# Shaping a nanobody against a fungal translationally-controlled tumor protein homolog

The target is a fungal homolog of translationally-controlled tumor protein.

Target sequence: MLIYKDILTGDEIISDSYNLKEIDGVVYEADCTKITVGGESFDTGANASAEEQEEGAEDSAETKIDVVYSFRLNETGFDKKGYLTYLKGYMKAVKDGLKKKGADEATIKDFETKASGYAKKIISNFKDYEFFTGESMNPDGMIVLLNYREDGVTPYVTVWKHGLEEMKV

Starting nanobody, numbered sequentially along the chain: QVQLQESGGGLVQAGGSLRLSCAASGNPSILRRMGWYRQAPGKEREFVAAIGESGTPHYADSVKGRFTISRDNAKNTVYLQMNSLKPEDTAVYYCASGALNYWGQGTQVTVSS

Modelled complex:
């Protein structure tokens, strides 16, 4: 099992238990599922016949998006100008990370071109995205994007390929 | 930080109509997509309708043509117009943010035959 960590913060962002689809050579997109967390009781601890005294397990249950819950991602907000300012700094930090790992200039230029292209897609659809930090809430780290597929019901996340490093577990 | 409050539920005869409202407060400017879900007794919570910030709606097949979702971004309010109600629509209706991080307390809709 591979965990993908933010190269800037060390936050665990996503794993290969998700079907990560590479898009435009610069991001991964992964479909998510809605999960029910809490409220289930597998033990029959109380054998009470007065069912009205026990709140149903469903009363404390919450519906969550699986990746957001599992990796403790934290929702945040941006206006378009704020996101563009953030993204410029983030892309510079990712590029600097690639250079430190020995990436050649062709690789760096390829990243810049592809990232700029995908960024235009984000900006064109800006109102459709919701934004998450990793667990540390570090504002300079990767911002994970959430949107819905054309069916209107399937959530998916977008993560920057070059901002991730693999950790085998 | 964000609070969602539903209203407009009640008892109605089959074939009747109801209009639900969901008012957002606290820090509603972070909300984009908003949706309605419902849960009948003994069943899992199911998707009903959603609307993006741009106004694009999506509906579950079971409610298409009968329910209409809309929003007033100036009032930070989302609406669900429910027409041609059936007993099968009986449930607690919940408003939720698109990330499912914020939920209202729910409003009961009961459709009698």
């Amino acid at each position: 099992m591979l965990i993908y960590k933010d190269i800037l913060t060390g936050d665990e962002i996503i794993s290969d238990s998700y079907n990560l689809k590479e898009i435009d050579g610069v991001v991964y997109e992964a479909d998510c599922t809605k999960i029910t967390v809490g409220g289930e009781s597998f033990d029959t601890g109380a054998n009470a016949s007065a069912e009205e005294q026990e709140e149903g397990a469903e009363d404390s249950a919450e519906t969550k998006i699986d990746v957001v819950y599992s990796f403790r991602l934290n929702e945040t907000g941006f206006d378009k100008k704020g996101y563009l300012t953030y993204l410029k700094g983030y892309m510079k930090a990712v590029k600097d990370g690639l250079k430190k790992k020995g990436a050649d200039e062709a690789t760096i230029k390829d990243f810049e071109t592809k990232a700029s292209g995908y960024a235009k897609k984000i900006i064109s659809n800006f109102k459709d995205y919701e934004f998450f930090t990793g667990e540390s809430m570090n504002p300079d780290g990767m911002i994970v994007l959430l949107n819905y597929r054309e069916d209107g019901v399937t959530p998916y996340v977008t993560v920057w390929k070059h901002g991730l490093e693999e950790m085998k577990v | 930080q964000v609070q969602l409050q539903e209203s407009g539920g009640g008892l109605v005869q089959a074939g009747g109509s109801l209009r639900l409202s969901c008012a957002a407060s606290g820090n509603p400017s972070i909300l984009r997509r908003m949706g309605w879900y419902r849960q009948a007794p003994g069943k899992e919570r199911e998707f009903v309708a959603a609307i993006g910030e741009s106004g694009t709606p999506h509906y579950a097949d079971s409610v298409k043509g009968r329910f209409t979702i809309s929003r007033d971004n100036a009032k930070n309010t989302v609406y669900l117009q429910m027409n041609s109600l059936k007993p099968e629509d009986t449930a607690v209706y919940y408003c939720a943010s698109g990330a499912l991080n914020y939920w209202g307390q729910g409003t009961q809709v009961t459709v009698s035959s």

All structures and binding outcomes here are computational predictions, and none has been measured.

## CDR1 and CDR2 beside target residues 126 to 131

What does L31->I + G52->F + E53->L do to the starting nanobody?

Result: The variant is predicted to bind better and becomes the running best. In CDR2, F52 rests against target D128, where glycine had no steady contact, while L53 lies against target K127 as the glutamate did. Position 31, in CDR1, has no lasting contact before or after.

Nearby, binder S54 now meets target K127. Binder R32 trades a hydrogen bond to the target backbone at F78 for one at F126, and gains contact with target F131. The added nonpolar surface may improve the fit, but no single mutation can take the credit.

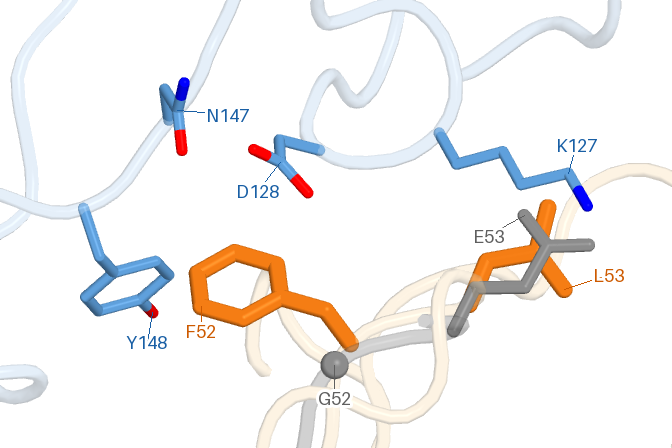
G52->F + E53->L near target K127, D128, N147 and Y148, with old side chains gray, new ones orange and target residues blue. Dashes in these pictures mark polar contacts in a single prediction; the description keeps to bonds found in a majority of the models.

How does R32->Y + F52->R + L100->W, a mutation in each CDR, compare?

Result: Predicted binding is far worse, and the nanobody has no reliable placement. In the running best, R32 hydrogen-bonds to the target backbone, F52 meets target D128, and L100 sits against target K34, T63 and I65. Disturbing any of these could be responsible.

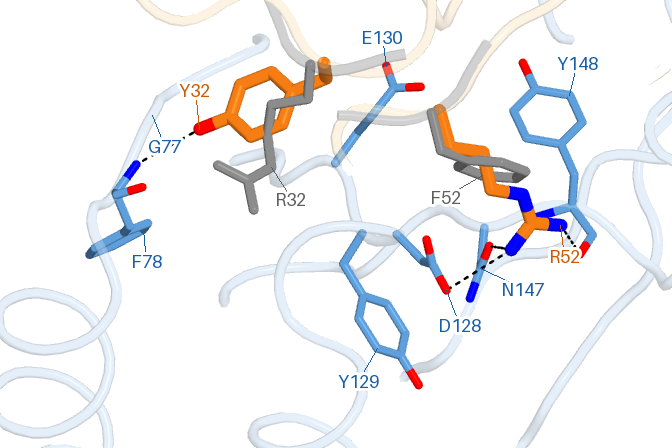
R32->Y + F52->R near target F78, D128, Y129 and E130.

What happens with R32->N alone?

Result: It is predicted to bind much worse. Arginine hydrogen-bonds to the backbone of target F126 and Y129 and lies along E130 and F131. Asparagine keeps the Y129 bond and bonds to E130 through its own backbone, but loses the F126 bond and the packing. It is probably too short to span this patch.

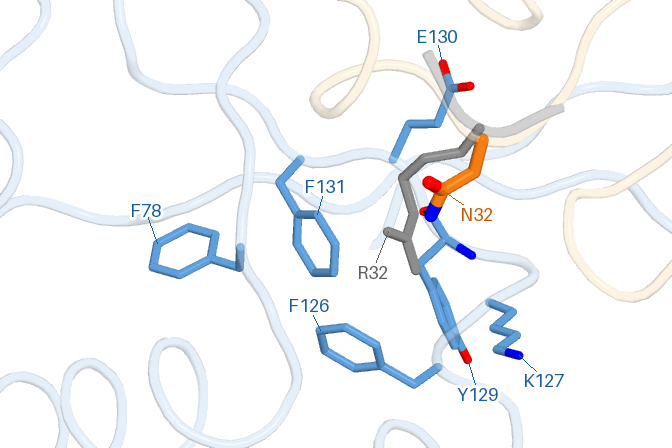
R32->N among target F126, Y129, E130 and F131.

And R32->Y by itself, which puts an aromatic ring there?

Result: Modelled binding is far worse, with no dependable pose. Tyrosine has bulk, but lacks the flexible, branched hydrogen-bond donor that seems to suit the target's backbone carbonyls. This mutation could alone account for the earlier triple variant's decline, though that does not clear the other two.

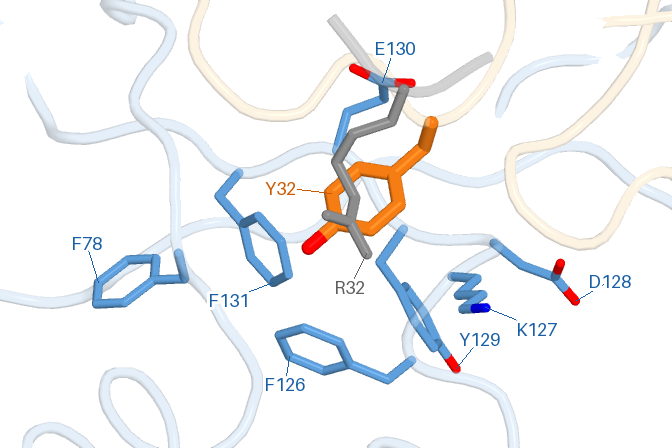
R32->Y laid onto the earlier design's pose, near target F126, Y129, E130 and F131.

What about reversing the charge with R32->E?

Result: This variant is also expected to bind far worse, and its position on the target is uncertain. A carboxylate cannot donate arginine's hydrogen bonds, and target D128 and E130 may repel it. The running best keeps R32.

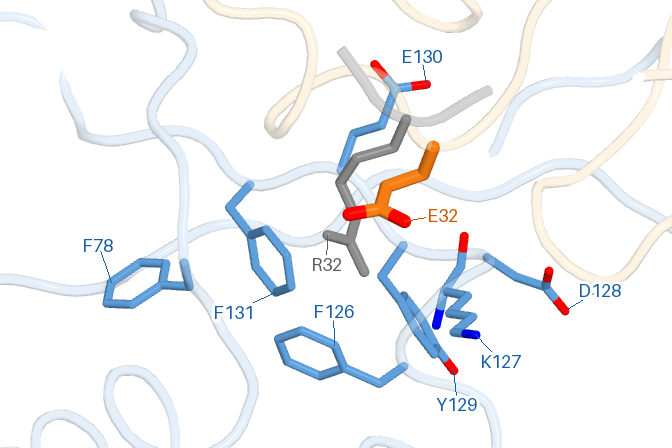
R32->E near target F126, D128, Y129 and E130.

## CDR3 beside target I65, E75 and F132

What follows from removing a CDR3 side chain with Y102->G?

Result: The prediction is for much worse binding, with no well-defined complex. Binder Y102 only grazes target E75, so its contacts do not explain the size of the loss. The ring may support the loop, or glycine may make it too flexible.

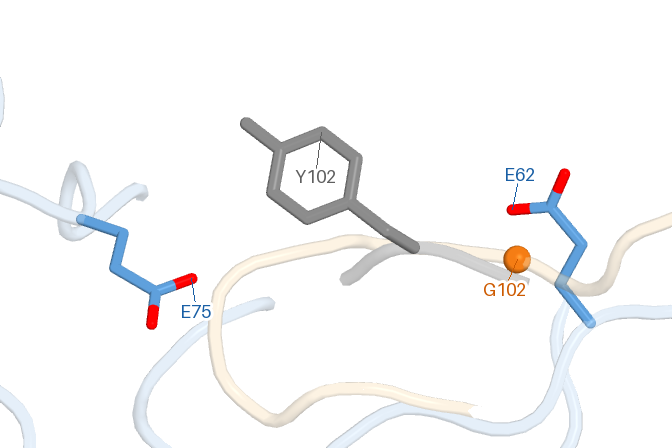
Y102->G laid onto the earlier design's pose, beside target E62 and E75.

How does the loop respond to the larger side chain of A99->V?

Result: The variant is predicted to bind far worse and cannot be placed with confidence. The methyl group of A99 sits against target F132. Valine branches close to the backbone, so it may crowd that spot or bend the loop.

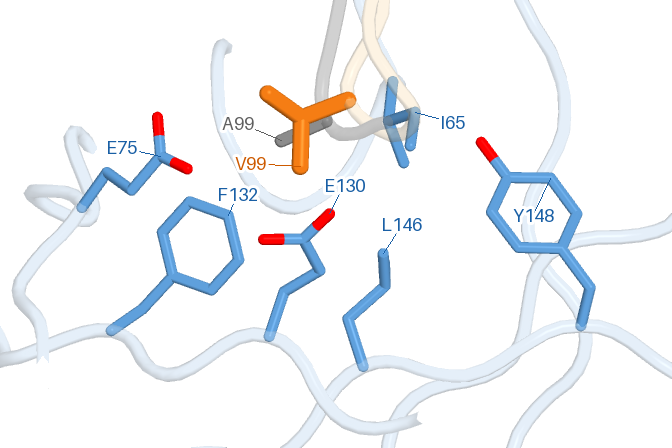
A99->V near target I65, E75, F132 and L146.

What does L100->I, a change of shape at the same size, do?

Result: Computed binding is much worse, and no trustworthy pose emerges. Leucine fits against target K34, T63 and I65. Isoleucine is similarly hydrophobic but branches nearer the backbone, which suggests that shape matters here.

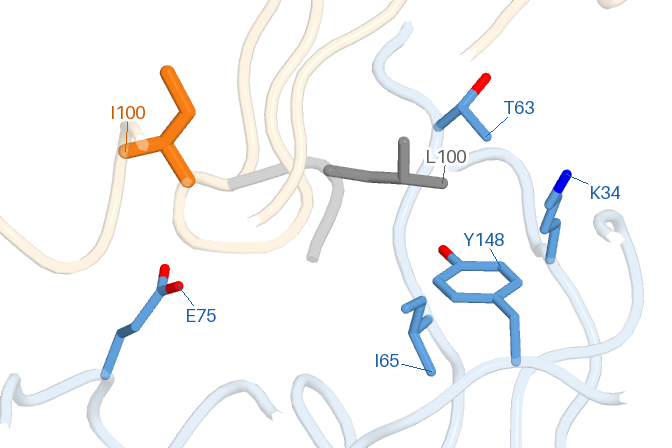
L100->I laid onto the earlier design's pose, near target K34, T63 and I65.

## The loops around target N147 and Y148

What comes of adding a hydroxyl in CDR2 with F52->Y?

Result: Predicted binding is better, and this variant becomes the running best. The ring still rests on target D128, and the residue now also hydrogen-bonds to target N147. That bond is the likely source of the gain, since it comes without giving up the packing.

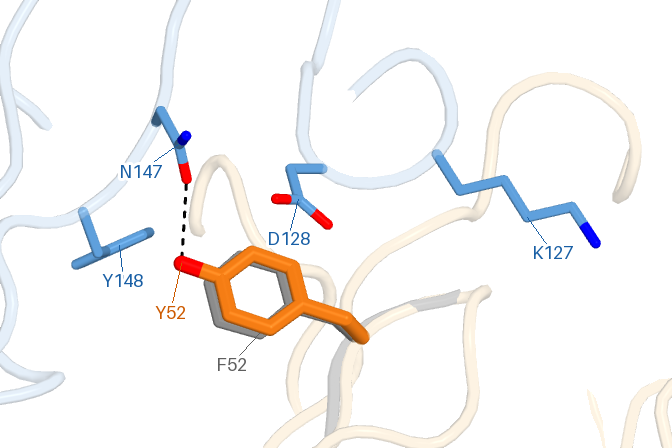
F52->Y beside target K127, D128, N147 and Y148.

How does I30->R + R33->F + L53->M, across CDR1 and CDR2, fare?

Result: It is modelled to bind far worse, without a settled pose. In the running best, I30 touches target T76 and L53 touches target K127. Binder R33 lies against target Y148, hydrogen-bonds to the backbone of target G152, and bonds through its own backbone to target E130. A phenylalanine side chain could not keep the G152 bond, but the other mutations may contribute too.

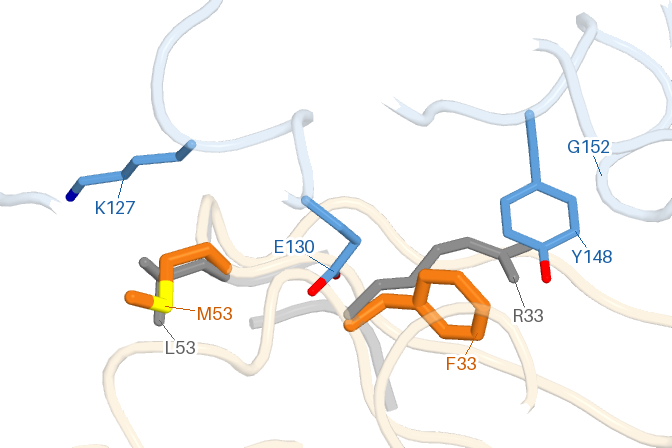
R33->F + L53->M laid onto the earlier design's pose, near target K127, E130, Y148 and G152.

What if CDR3 gains a small side chain through G98->S?

Result: Much worse binding is predicted, and the arrangement of the complex is unclear. The backbone of G98 hydrogen-bonds to target Y148. Serine has the same backbone groups, so the difficulty may be a lack of room, or a loop conformation that favors glycine.

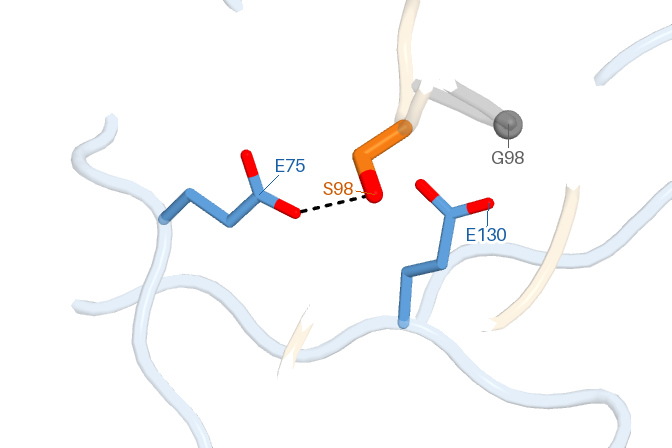
G98->S near target E75 and E130.

Where does Y52->L + L100->E + N101->R lead?

Result: The variant is expected to bind far worse and has no reliable pose. Leucine cannot reproduce the bond from Y52 to target N147. Glutamate brings a charge to where L100 met target K34 and I65, and arginine replaces the short amide that bonded to target E75. Both new charges look complementary to a neighbor, but that does not ensure a fit, and the individual effects cannot be separated.

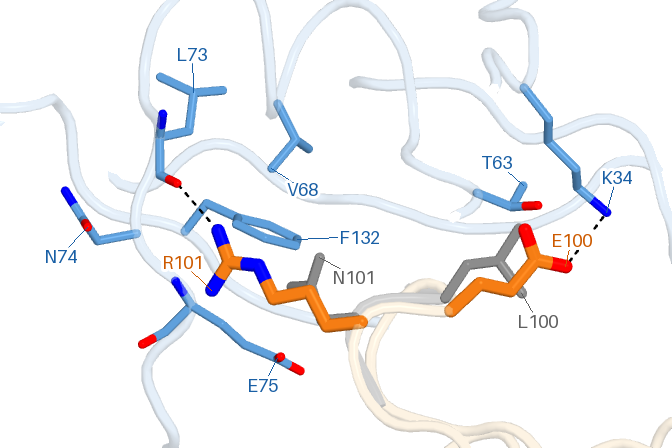
L100->E + N101->R near target K34, T63, E75 and F132.

What does a larger ring do, with Y52->W?

Result: It is predicted to bind much worse. Tryptophan retains the contact with target D128 and the hydrogen bond to N147, and also reaches Y148. Binder R32 adds a bond to the backbone of target F78 and contact with F126, while the backbone of binder A99 bonds to target E130. These contacts do not explain the loss, though accommodating the larger ring might introduce strain.

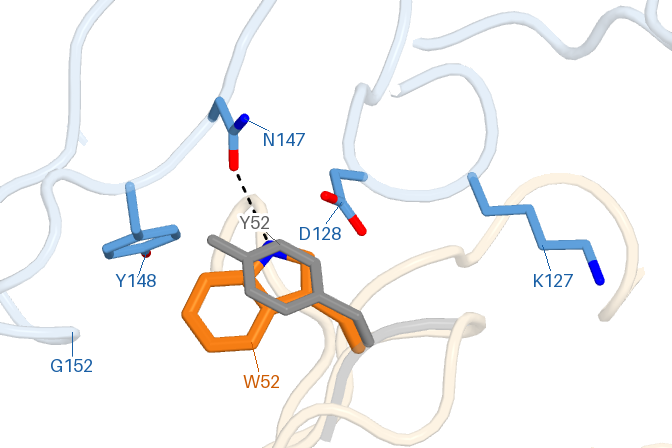
Y52->W beside target D128, N147, Y148 and G152.

## CDR3 at target E75 and CDR2 at target D128

How does A99->V + N101->E + Y102->Q affect the nanobody?

Result: Modelled binding is far worse, with no convincing placement. A99->V, at the contact with target F132, was already damaging alone in an earlier background. N101->E also puts a negative charge where asparagine bonded to target E75, and Y102->Q removes the ring that brushed it. How much each contributes is unknown.

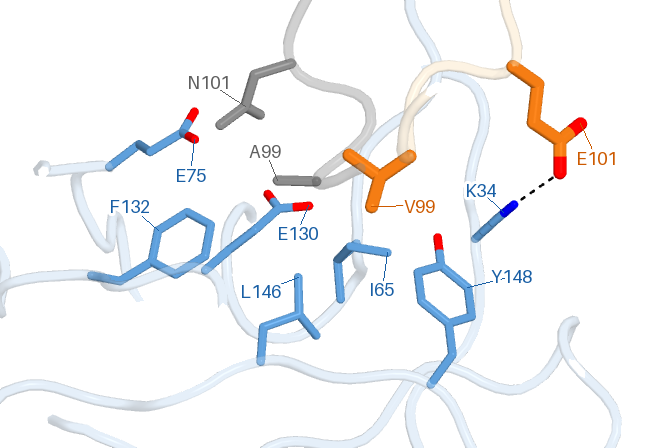
A99->V + N101->E near target I65, E75, E130 and F132.

What happens when A99->S makes that position polar?

Result: The variant is predicted to bind better and takes over as the running best. Serine keeps the contact with target F132 and adds a hydrogen bond to target E75, which binder N101 also engages. Unlike valine, it is small and unbranched, so it probably fits the available space while offering the carboxylate a donor.

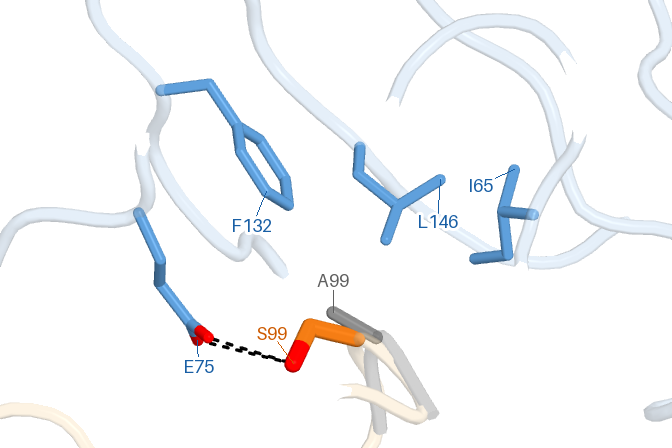
A99->S among target I65, E75, F132 and L146.

With S99 in place, what does Y52->F do?

Result: Predicted binding is worse, so Y52 stays. Phenylalanine still meets target D128 but loses the hydrogen bond to N147. The backbone of binder S99 gains a bond to target E130, and binder L100 gains contact with target T63, but these apparently do not compensate. The hydroxyl is favored with either alanine or serine at position 99.

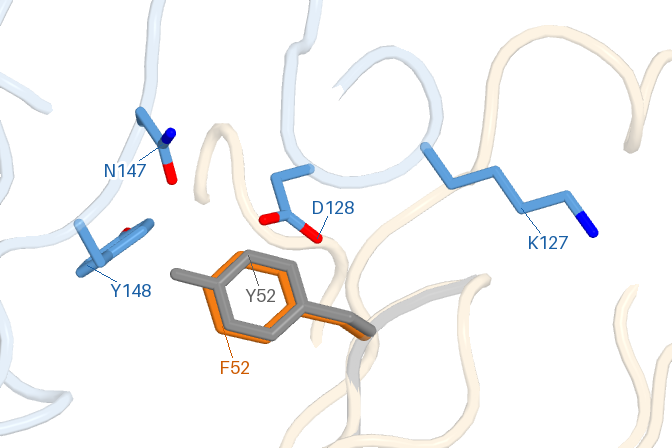
Y52->F beside target K127, D128, N147 and Y148.

## The whole interface

The best design overall carries L31->I + G52->Y + E53->L + A99->S. It is predicted to bind far better than the starting nanobody, with a confidently modelled interface.

Final sequence: QVQLQESGGGLVQAGGSLRLSCAASGNPSIIRRMGWYRQAPGKEREFVAAIYLSGTPHYADSVKGRFTISRDNAKNTVYLQMNSLKPEDTAVYYCASGSLNYWGQGTQVTVSS

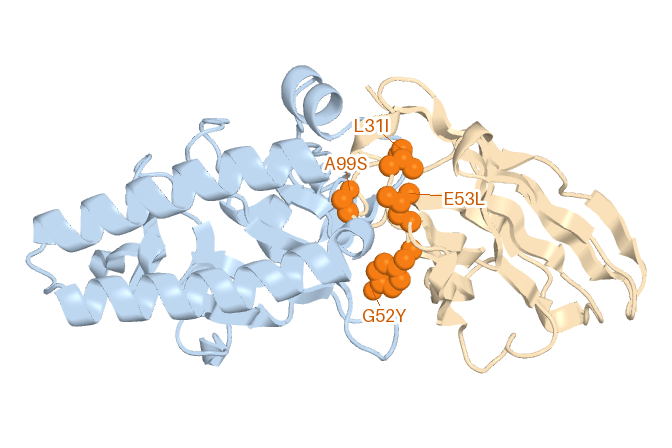
The whole final complex, with the target pale blue, the binder pale orange and the side chains that differ from the start as orange spheres.

What, then, does this target want from a binder? In CDR1, the predictions favor arginine at 32, long enough to bond to the backbone of target F126 and Y129 while lying along E130 and F131. In CDR2, they favor tyrosine at 52, pairing a ring against target D128 with a hydroxyl for N147. In CDR3, they favor glycine at 98, a small hydrogen-bond donor at 99 for target E75, and leucine at 100 against target K34 and I65. Tyrosine at 102 is preferred to glycine despite its slight contact.

Other binder residues support the modelled interface, though none is varied alone. R33 engages target E130, Y148 and G152, L53 and S54 meet target K127, and N101 bonds to target E75. From the framework, F47 rests on target V153 and W103 on target T63.

The predictions argue against a shorter, aromatic or acidic residue at binder position 32, tryptophan at 52, serine at 98, and branching next to the backbone at 99 or 100. The single mutations they favor each add a hydroxyl that reaches a polar target residue while preserving the existing packing.